The target is the TsaA-like domain of the probable S-adenosyl-L-methionine-binding protein PYRAB06630 from Pyrococcus abyssi.

Target sequence: YRPIGIIHSPFKEPKDVPIQASAAKDIEGTVEVFPEFSEGLKDIEEFSHIILIYHFHRAKFKGLLVEPYMHEEKHGVFATRAPARPNPIGISVVRLVERKGNILRIRDVDILDGTPLLDIKPYVPEFDVREN

Starting minibinder: GYYDSPEGRAALREAKRKFDEAMRRGNPSAALSEAMDILERNGFSNREVVDAVFRFLDEFEAQ

This is the structural model for those sequences.
Amino acid sequence: YRPIGIIHSPFKEPKDVPIQASAAKDIEGTVEVFPEFSEGLKDIEEFSHIILIYHFHRAKFKGLLVEPYMHEEKHGVFATRAPARPNPIGISVVRLVERKGNILRIRDVDILDGTPLLDIKPYVPEFDVREN
Amino acid sequence: GYYDSPEGRAALREAKRKFDEAMRRGNPSAALSEAMDILERNGFSNREVVDAVFRFLDEFEAQ
Repeated sequence: YRPIGIIHSPFKEPKDVPIQASAAKDIEGTVEVFPEFSEGLKDIEEFSHIILIYHFHRAKFKGLLVEPYMHEEKHGVFATRAPARPNPIGISVVRLVERKGNILRIRDVDILDGTPLLDIKPYVPEFDVREN
Repeated sequence: GYYDSPEGRAALREAKRKFDEAMRRGNPSAALSEAMDILERNGFSNREVVDAVFRFLDEFEAQ
């Protein structure tokens, strides 16, 4: 697969990216969708939230057991959202604030600056929420 | 606010100049990145930075 755009945020180094959702609250960034894909943004403004699927482009895979919180017991990587995994794909739900052409203003950002975007899906509670 | 200080206005002018140059080169990624970086280094809050670059987009489109 190939990138369809780029995400910008205030988090310049991997260590700066929030681990907890509360630390990402209200942080804004942008999504630029490359011009050749911008037609795919038709009607995206109908959704208050979108799912970003992106590449952890600076992650280095180091094995299938990871320590997601410093000094904690290791866990299998698929029981975590850690970036260092066999296929370093990230997923985040963000608020869509505003659109100008092929550029989206987003909120609740927990993504490294300069991250390649792979896909966008609408956040639809009927599909995405699972209680308990 | 900081937008109204001489330092803030100078930073906004520099960021907008860099933004417009990159947009004219057909490079929106550089436009966003360079403008945001200038404003962040000059003490603008995250909200102020994103507000500014969206205003720069509006102004560039109006040309």

All structures and substitution effects described here are computed predictions, not measurements.

## Arg47 to Gln and Phe54 to Gln

Versus the starting design, the variant with Arg47 to Gln and Phe54 to Gln is predicted to bind far worse. In the starting binder's helix 3, Arg47 forms a salt bridge with target Glu28, while Phe54 lies against target Glu98, Lys100, Ile103 and Arg105. With two glutamines, the binder cannot be placed reliably, and either substitution could be responsible.

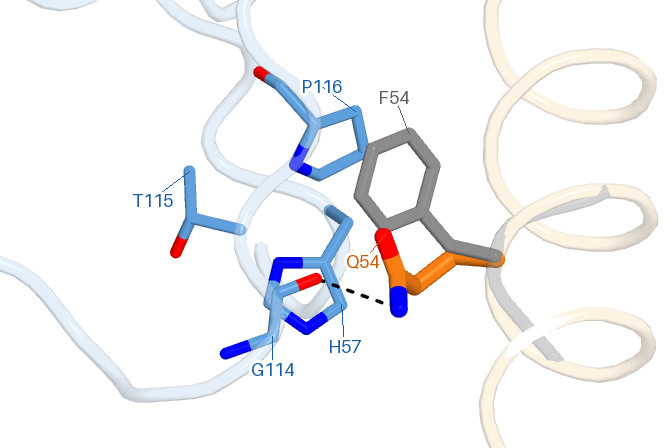
Phe54 to Gln, with the old binder overlaid on the new pose: old side chain gray, new one orange, and target His57, Gly114, Thr115 and Pro116 blue. Only one of the repeated predictions is pictured each time, with dashes for its possible hydrogen bonds; the text follows the consensus of the predictions, so the two can differ.

## Pro28 to Tyr

For the Pro28 to Tyr variant, predicted binding strength stays about the same. Proline, in helix 2, touches only target Glu32, whereas tyrosine also reaches Pro35, Asn102 and Ile103. Covering more surface is apparently not enough, and proline stays.

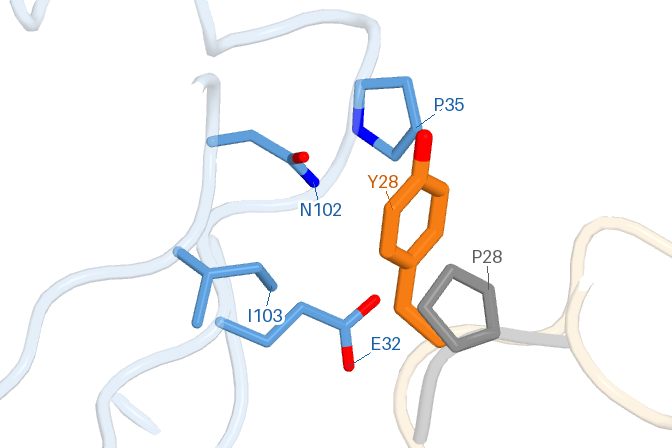
Pro28 to Tyr beside target Glu32, Pro35, Asn102 and Ile103.

## Glu40 to Tyr and Asn46 to Ser

Where Glu40 to Tyr and Asn46 to Ser are made together, modelled affinity climbs slightly. Position 40, in helix 2, trades a salt bridge with target Lys12 for packing against the loop at Ser9 and Pro10, and aromatic rings often sit well on proline. Ser46, in helix 3, keeps asparagine's hydrogen bond to the backbone of target Glu28. Both substitutions are carried forward.

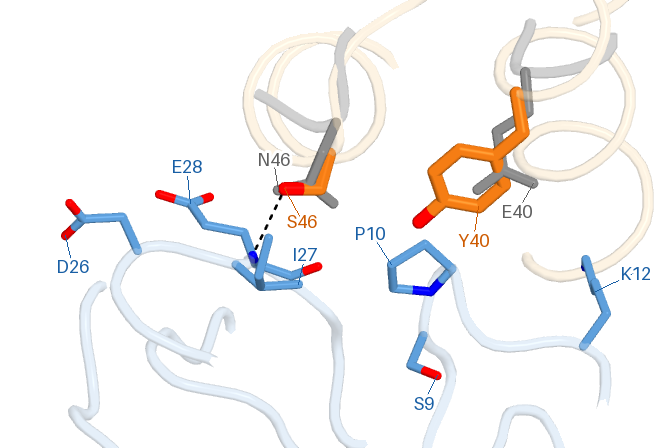
Glu40 to Tyr and Asn46 to Ser near target Ser9, Pro10, Lys12 and Glu28.

## Leu32 to Thr

The prediction for Leu32 to Thr is a large loss of binding. From helix 2, leucine spans target strand residues His8, Glu32 and Ile103, but threonine reaches only His8. The shorter, more polar side chain probably leaves this patch underfilled, and leucine stays.

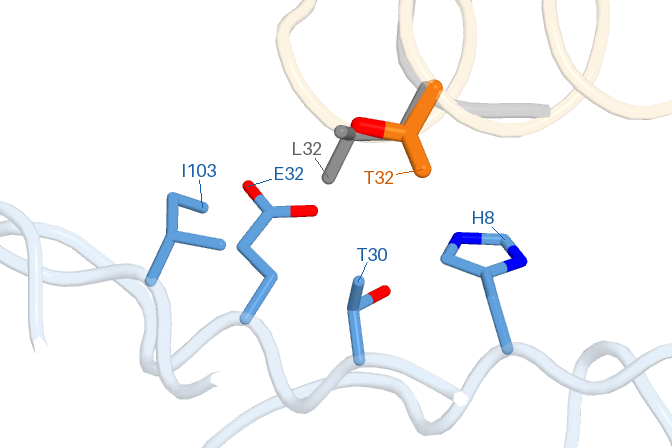
Leu32 to Thr among target His8, Thr30, Glu32 and Ile103.

## Leu32 to Phe

The computed affinity with Leu32 to Phe trails far behind that of the best design so far. Leucine's fit against the target strands gives way to an uncertain placement of the whole binder. Hydrophobicity alone seems insufficient, perhaps because the rigid ring is too bulky.

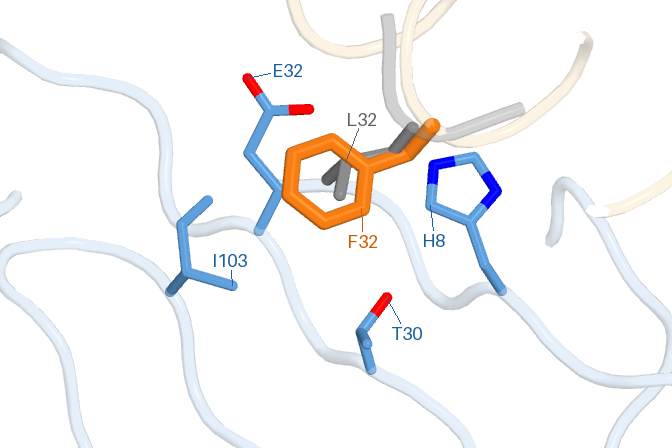
Leu32 to Phe among target His8, Thr30, Glu32 and Ile103.

## Asp58 to Trp

Versus the best design so far, the Asp58 to Trp variant is expected to bind worse. Aspartate, in helix 3, forms a salt bridge with target Lys100. Tryptophan still rests against that lysine and adds a hydrogen bond to target Glu98, but this apparently does not repay the lost charge pair.

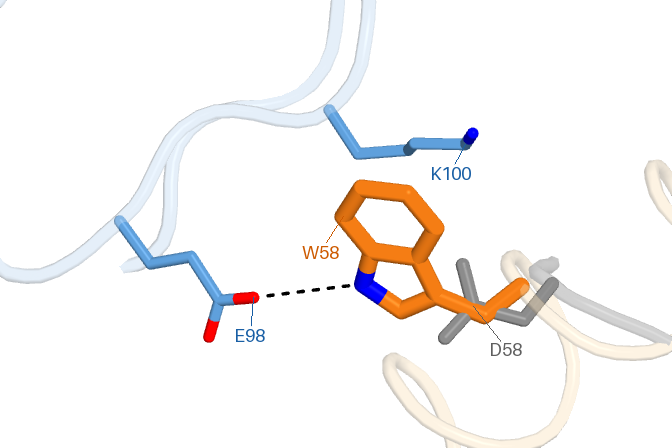
Asp58 to Trp beside target Glu98 and Lys100.

## Ser46 to Asn

For the Ser46 to Asn variant, modelled binding persists at about the same strength. Both residues hydrogen-bond to the backbone of target Glu28, and serine is retained. Since this reversal matters so little, the earlier slight gain probably comes from binder Tyr40.

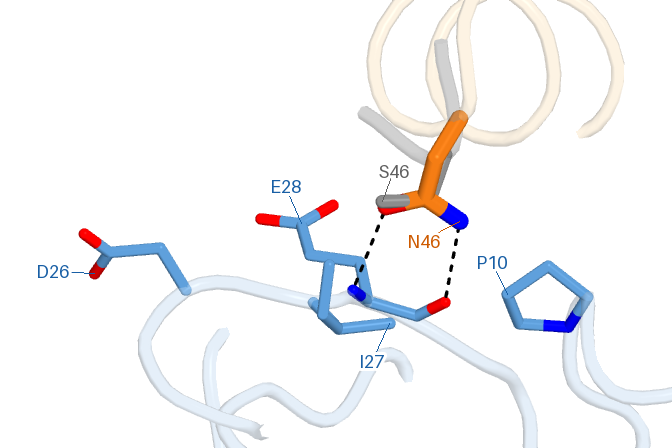
Ser46 to Asn near target Pro10, Asp26, Ile27 and Glu28.

## Leu32 to Tyr

Where Leu32 to Tyr is made, predicted affinity falls steeply. No dependable binding arrangement replaces the one that sets leucine against target His8, Glu32 and Ile103. As with phenylalanine, crowding by the ring is a plausible cause.

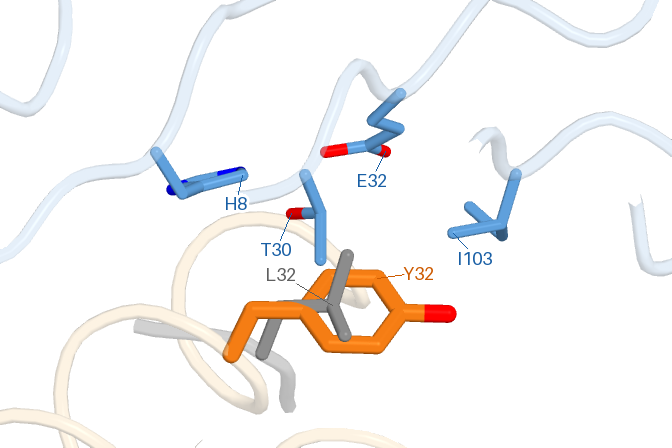
Leu32 to Tyr among target His8, Thr30, Glu32 and Ile103.

## Glu34 to Gln

The binding prediction for Glu34 to Gln is essentially no change. Neither residue at this helix 2 position makes lasting contact with the target, which probably explains why the charge matters little. Glutamate stays.

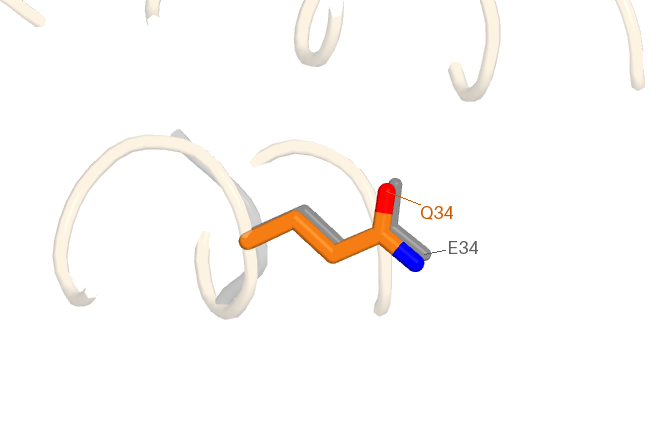
Glu34 to Gln, with no target residue close enough to draw.

## Ser46 to Lys

The affinity expected from Ser46 to Lys falls far short of that of the best design so far. Serine bonds to the backbone of target Glu28, whereas lysine leaves the binder without a trustworthy position. A site that accepts serine and asparagine may not accommodate a long, charged chain.

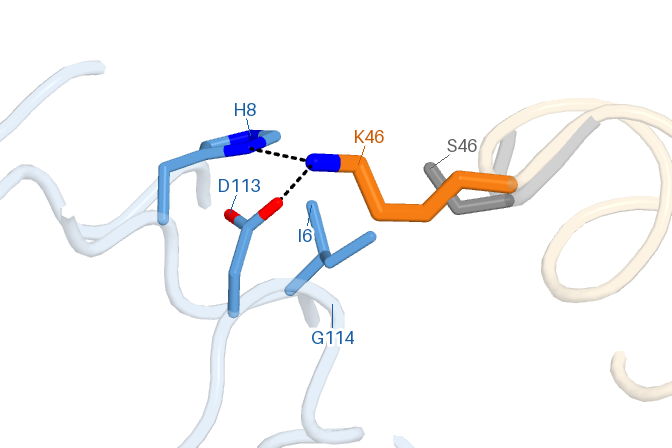
Ser46 to Lys, with the old binder overlaid on the new pose, near target Ile6, His8, Asp113 and Gly114.

## Pro28 to His and Asp51 to Gln

Versus the best design so far, Pro28 to His with Asp51 to Gln gives weaker predicted binding. Histidine, like proline, only grazes target Glu32, and it also brushes Asn102. In helix 3, Gln51 loses aspartate's salt bridge with target Arg105. That looks the likelier cause, though neither substitution is tested alone.

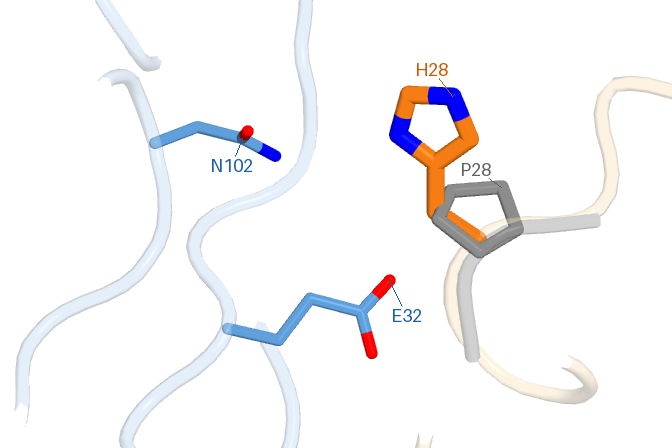
Pro28 to His beside target Glu32 and Asn102.

## Pro28 to Asn

For the Pro28 to Asn variant, computed binding strength holds roughly steady. Asparagine extends proline's faint contact with target Glu32 to Asn102 and Ile103, but engages none of them firmly and is not kept.

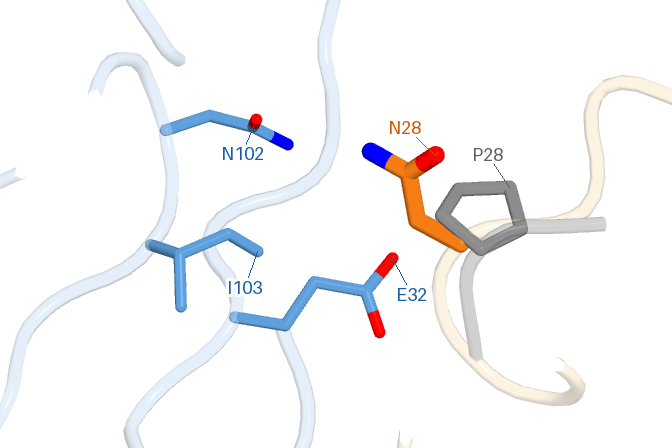
Pro28 to Asn beside target Glu32, Asn102 and Ile103.

## Leu57 to Trp

Where Leu57 to Trp is made, the binder's modelled affinity slips. Both side chains lie against target Lys100 and Ile103 from helix 3, so the contacts do not explain the loss.

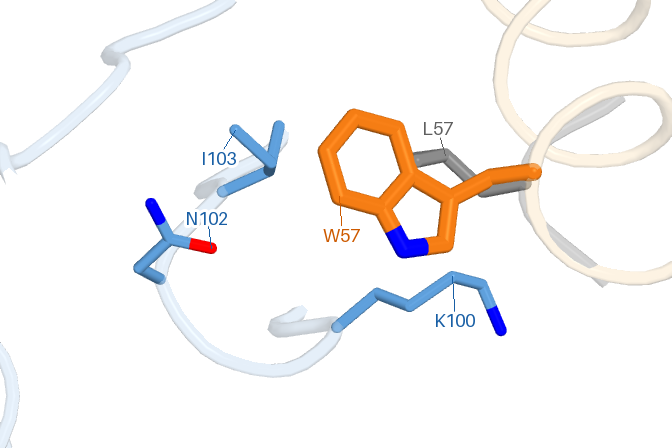
Leu57 to Trp near target Lys100, Asn102 and Ile103.

## Pro28 to Gln

The prediction for Pro28 to Gln is a gain in binding. While proline only skims target Glu32, glutamine hydrogen-bonds to Asn102 and rests against Ile103. Being one methylene longer than asparagine probably brings its amide within reach. Gln28 is carried forward.

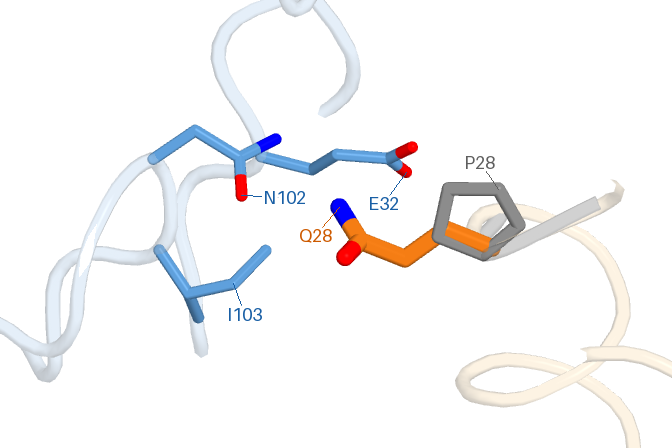
Pro28 to Gln beside target Glu32, Asn102 and Ile103.

## Gln28 to Tyr and Asp37 to His

The predicted affinity with Gln28 to Tyr and Asp37 to His roughly equals that of the best design so far. Tyrosine exchanges the hydrogen bond to target Asn102 for broader packing that includes Glu32 and Pro35. His37, in helix 2, gives up a salt bridge with target Lys12. The effects may offset each other or may both be small, and neither substitution is kept.

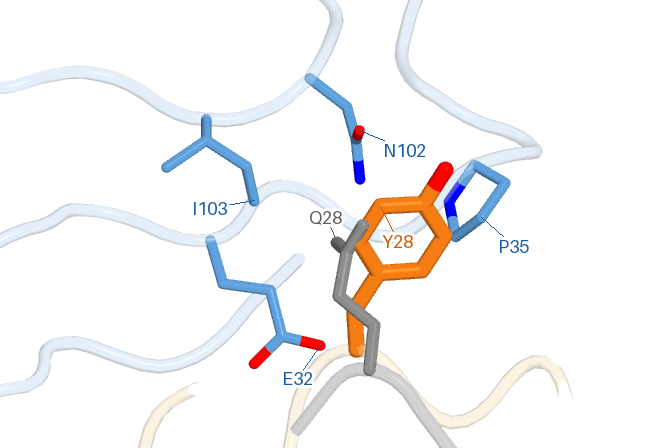
Gln28 to Tyr beside target Glu32, Pro35, Asn102 and Ile103.

## Leu32 to Phe alongside Gln28

Versus the best design so far, which now carries Gln28, Leu32 to Phe is predicted to bind worse. This time the binder can be placed, and the ring meets target Ile103 instead of leucine's partners, His8 and Glu32. Binder Ser29 also loses its backbone hydrogen bond to target Glu32, suggesting that the extra bulk shifts helix 2.

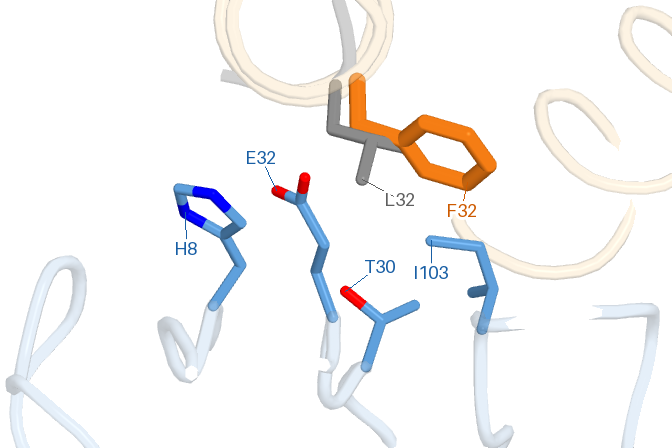
Leu32 to Phe among target His8, Thr30, Glu32 and Ile103.

## Ser29 to Thr

For the Ser29 to Thr variant, modelled binding strength grows. In helix 2, threonine preserves serine's backbone and side-chain hydrogen bonds to target Glu32 and adds packing against Ile6. Its extra methyl group probably supplies nonpolar contact without disturbing the hydroxyl. Thr29 is carried forward.

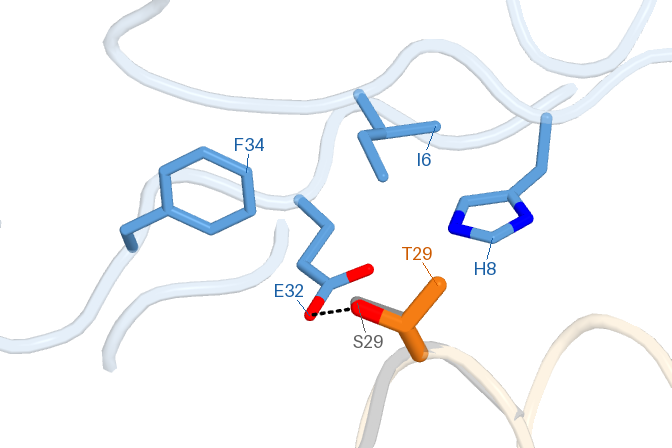
Ser29 to Thr near target Ile6, His8, Glu32 and Phe34.

## Tyr40 to Arg and Ser46 to Asn

Where Tyr40 to Arg and Ser46 to Asn are combined, expected affinity drops. Arginine keeps tyrosine's contact with target Pro10 but not Ser9, and brings positive charge toward Lys12. Asn46 preserves the bond to the target Glu28 backbone, while binder Val50 loses contact with target Gly29 and Thr30. Since asparagine alone makes little difference in an earlier variant, arginine is the likelier cause.

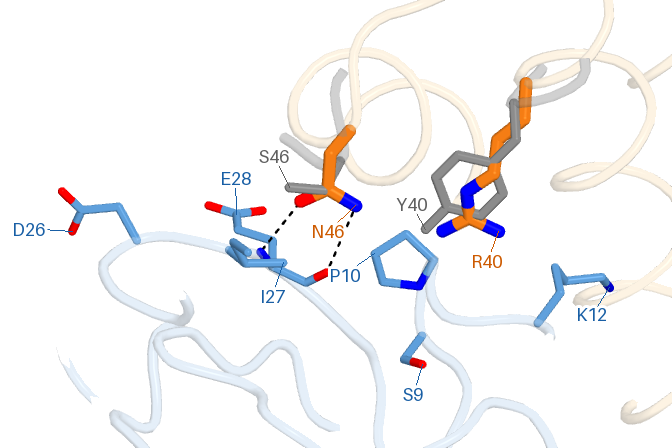
Tyr40 to Arg and Ser46 to Asn near target Ser9, Pro10, Lys12 and Glu28.

## Gln28 to Asn and Phe54 to Glu

The computed affinity with Gln28 to Asn and Phe54 to Glu lags far behind that of the best design so far. No reliable arrangement emerges. Shortening residue 28 may forfeit the bond to target Asn102, while glutamate puts a charge where the ring covers target Ile103 and touches Glu98. The two effects cannot be separated here.

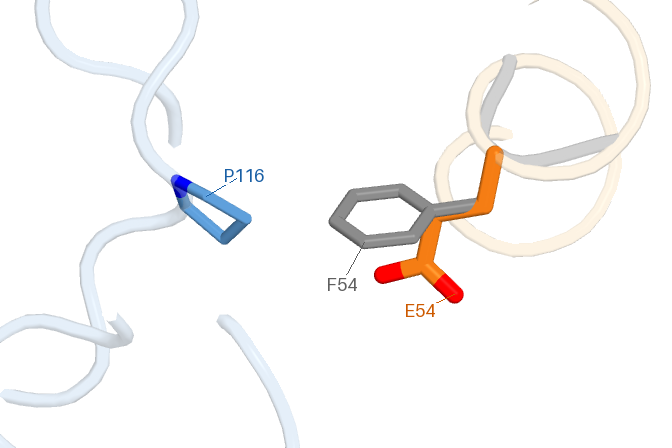
Phe54 to Glu, with the old binder overlaid on the new pose, near target Pro116.

## What this target wants from a binder

The best design overall carries Pro28 to Gln, Ser29 to Thr, Glu40 to Tyr and Asn46 to Ser. It is predicted to bind far better than the start, with a confidently modelled interface.

Final sequence: GYYDSPEGRAALREAKRKFDEAMRRGNQTAALSEAMDILYRNGFSSREVVDAVFRFLDEFEAQ

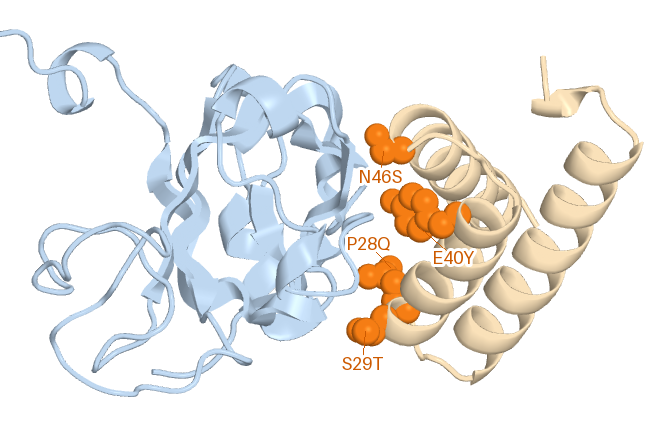
The final complex, with the target pale blue, the binder pale orange and the substituted side chains as orange spheres.

On binder helix 2, the predictions favor glutamine at 28 to reach target Asn102, and threonine at 29 to bond with target Glu32 while touching Ile6. They favor leucine at 32, against target His8 and Glu32, over both threonine and the aromatics tried. The preference for tyrosine at 40, over target Ser9 and Pro10, is milder.

On helix 3, they favor a compact, neutral hydrogen-bonding residue at 46 for the target Glu28 backbone, leucine at 57, and aspartate at 58 facing target Lys100. Binder Phe54 over target Ile103, Asp51 paired with target Arg105, and Arg47 paired with target Glu28 also look worth keeping, though that evidence comes only from double substitutions.

The predictions argue against lysine at 46, tryptophan at 57 or 58, and probably arginine at 40 or polar residues at 54. Overall, they favor modest extensions that add a hydrogen bond or a nonpolar contact while leaving the existing packing intact.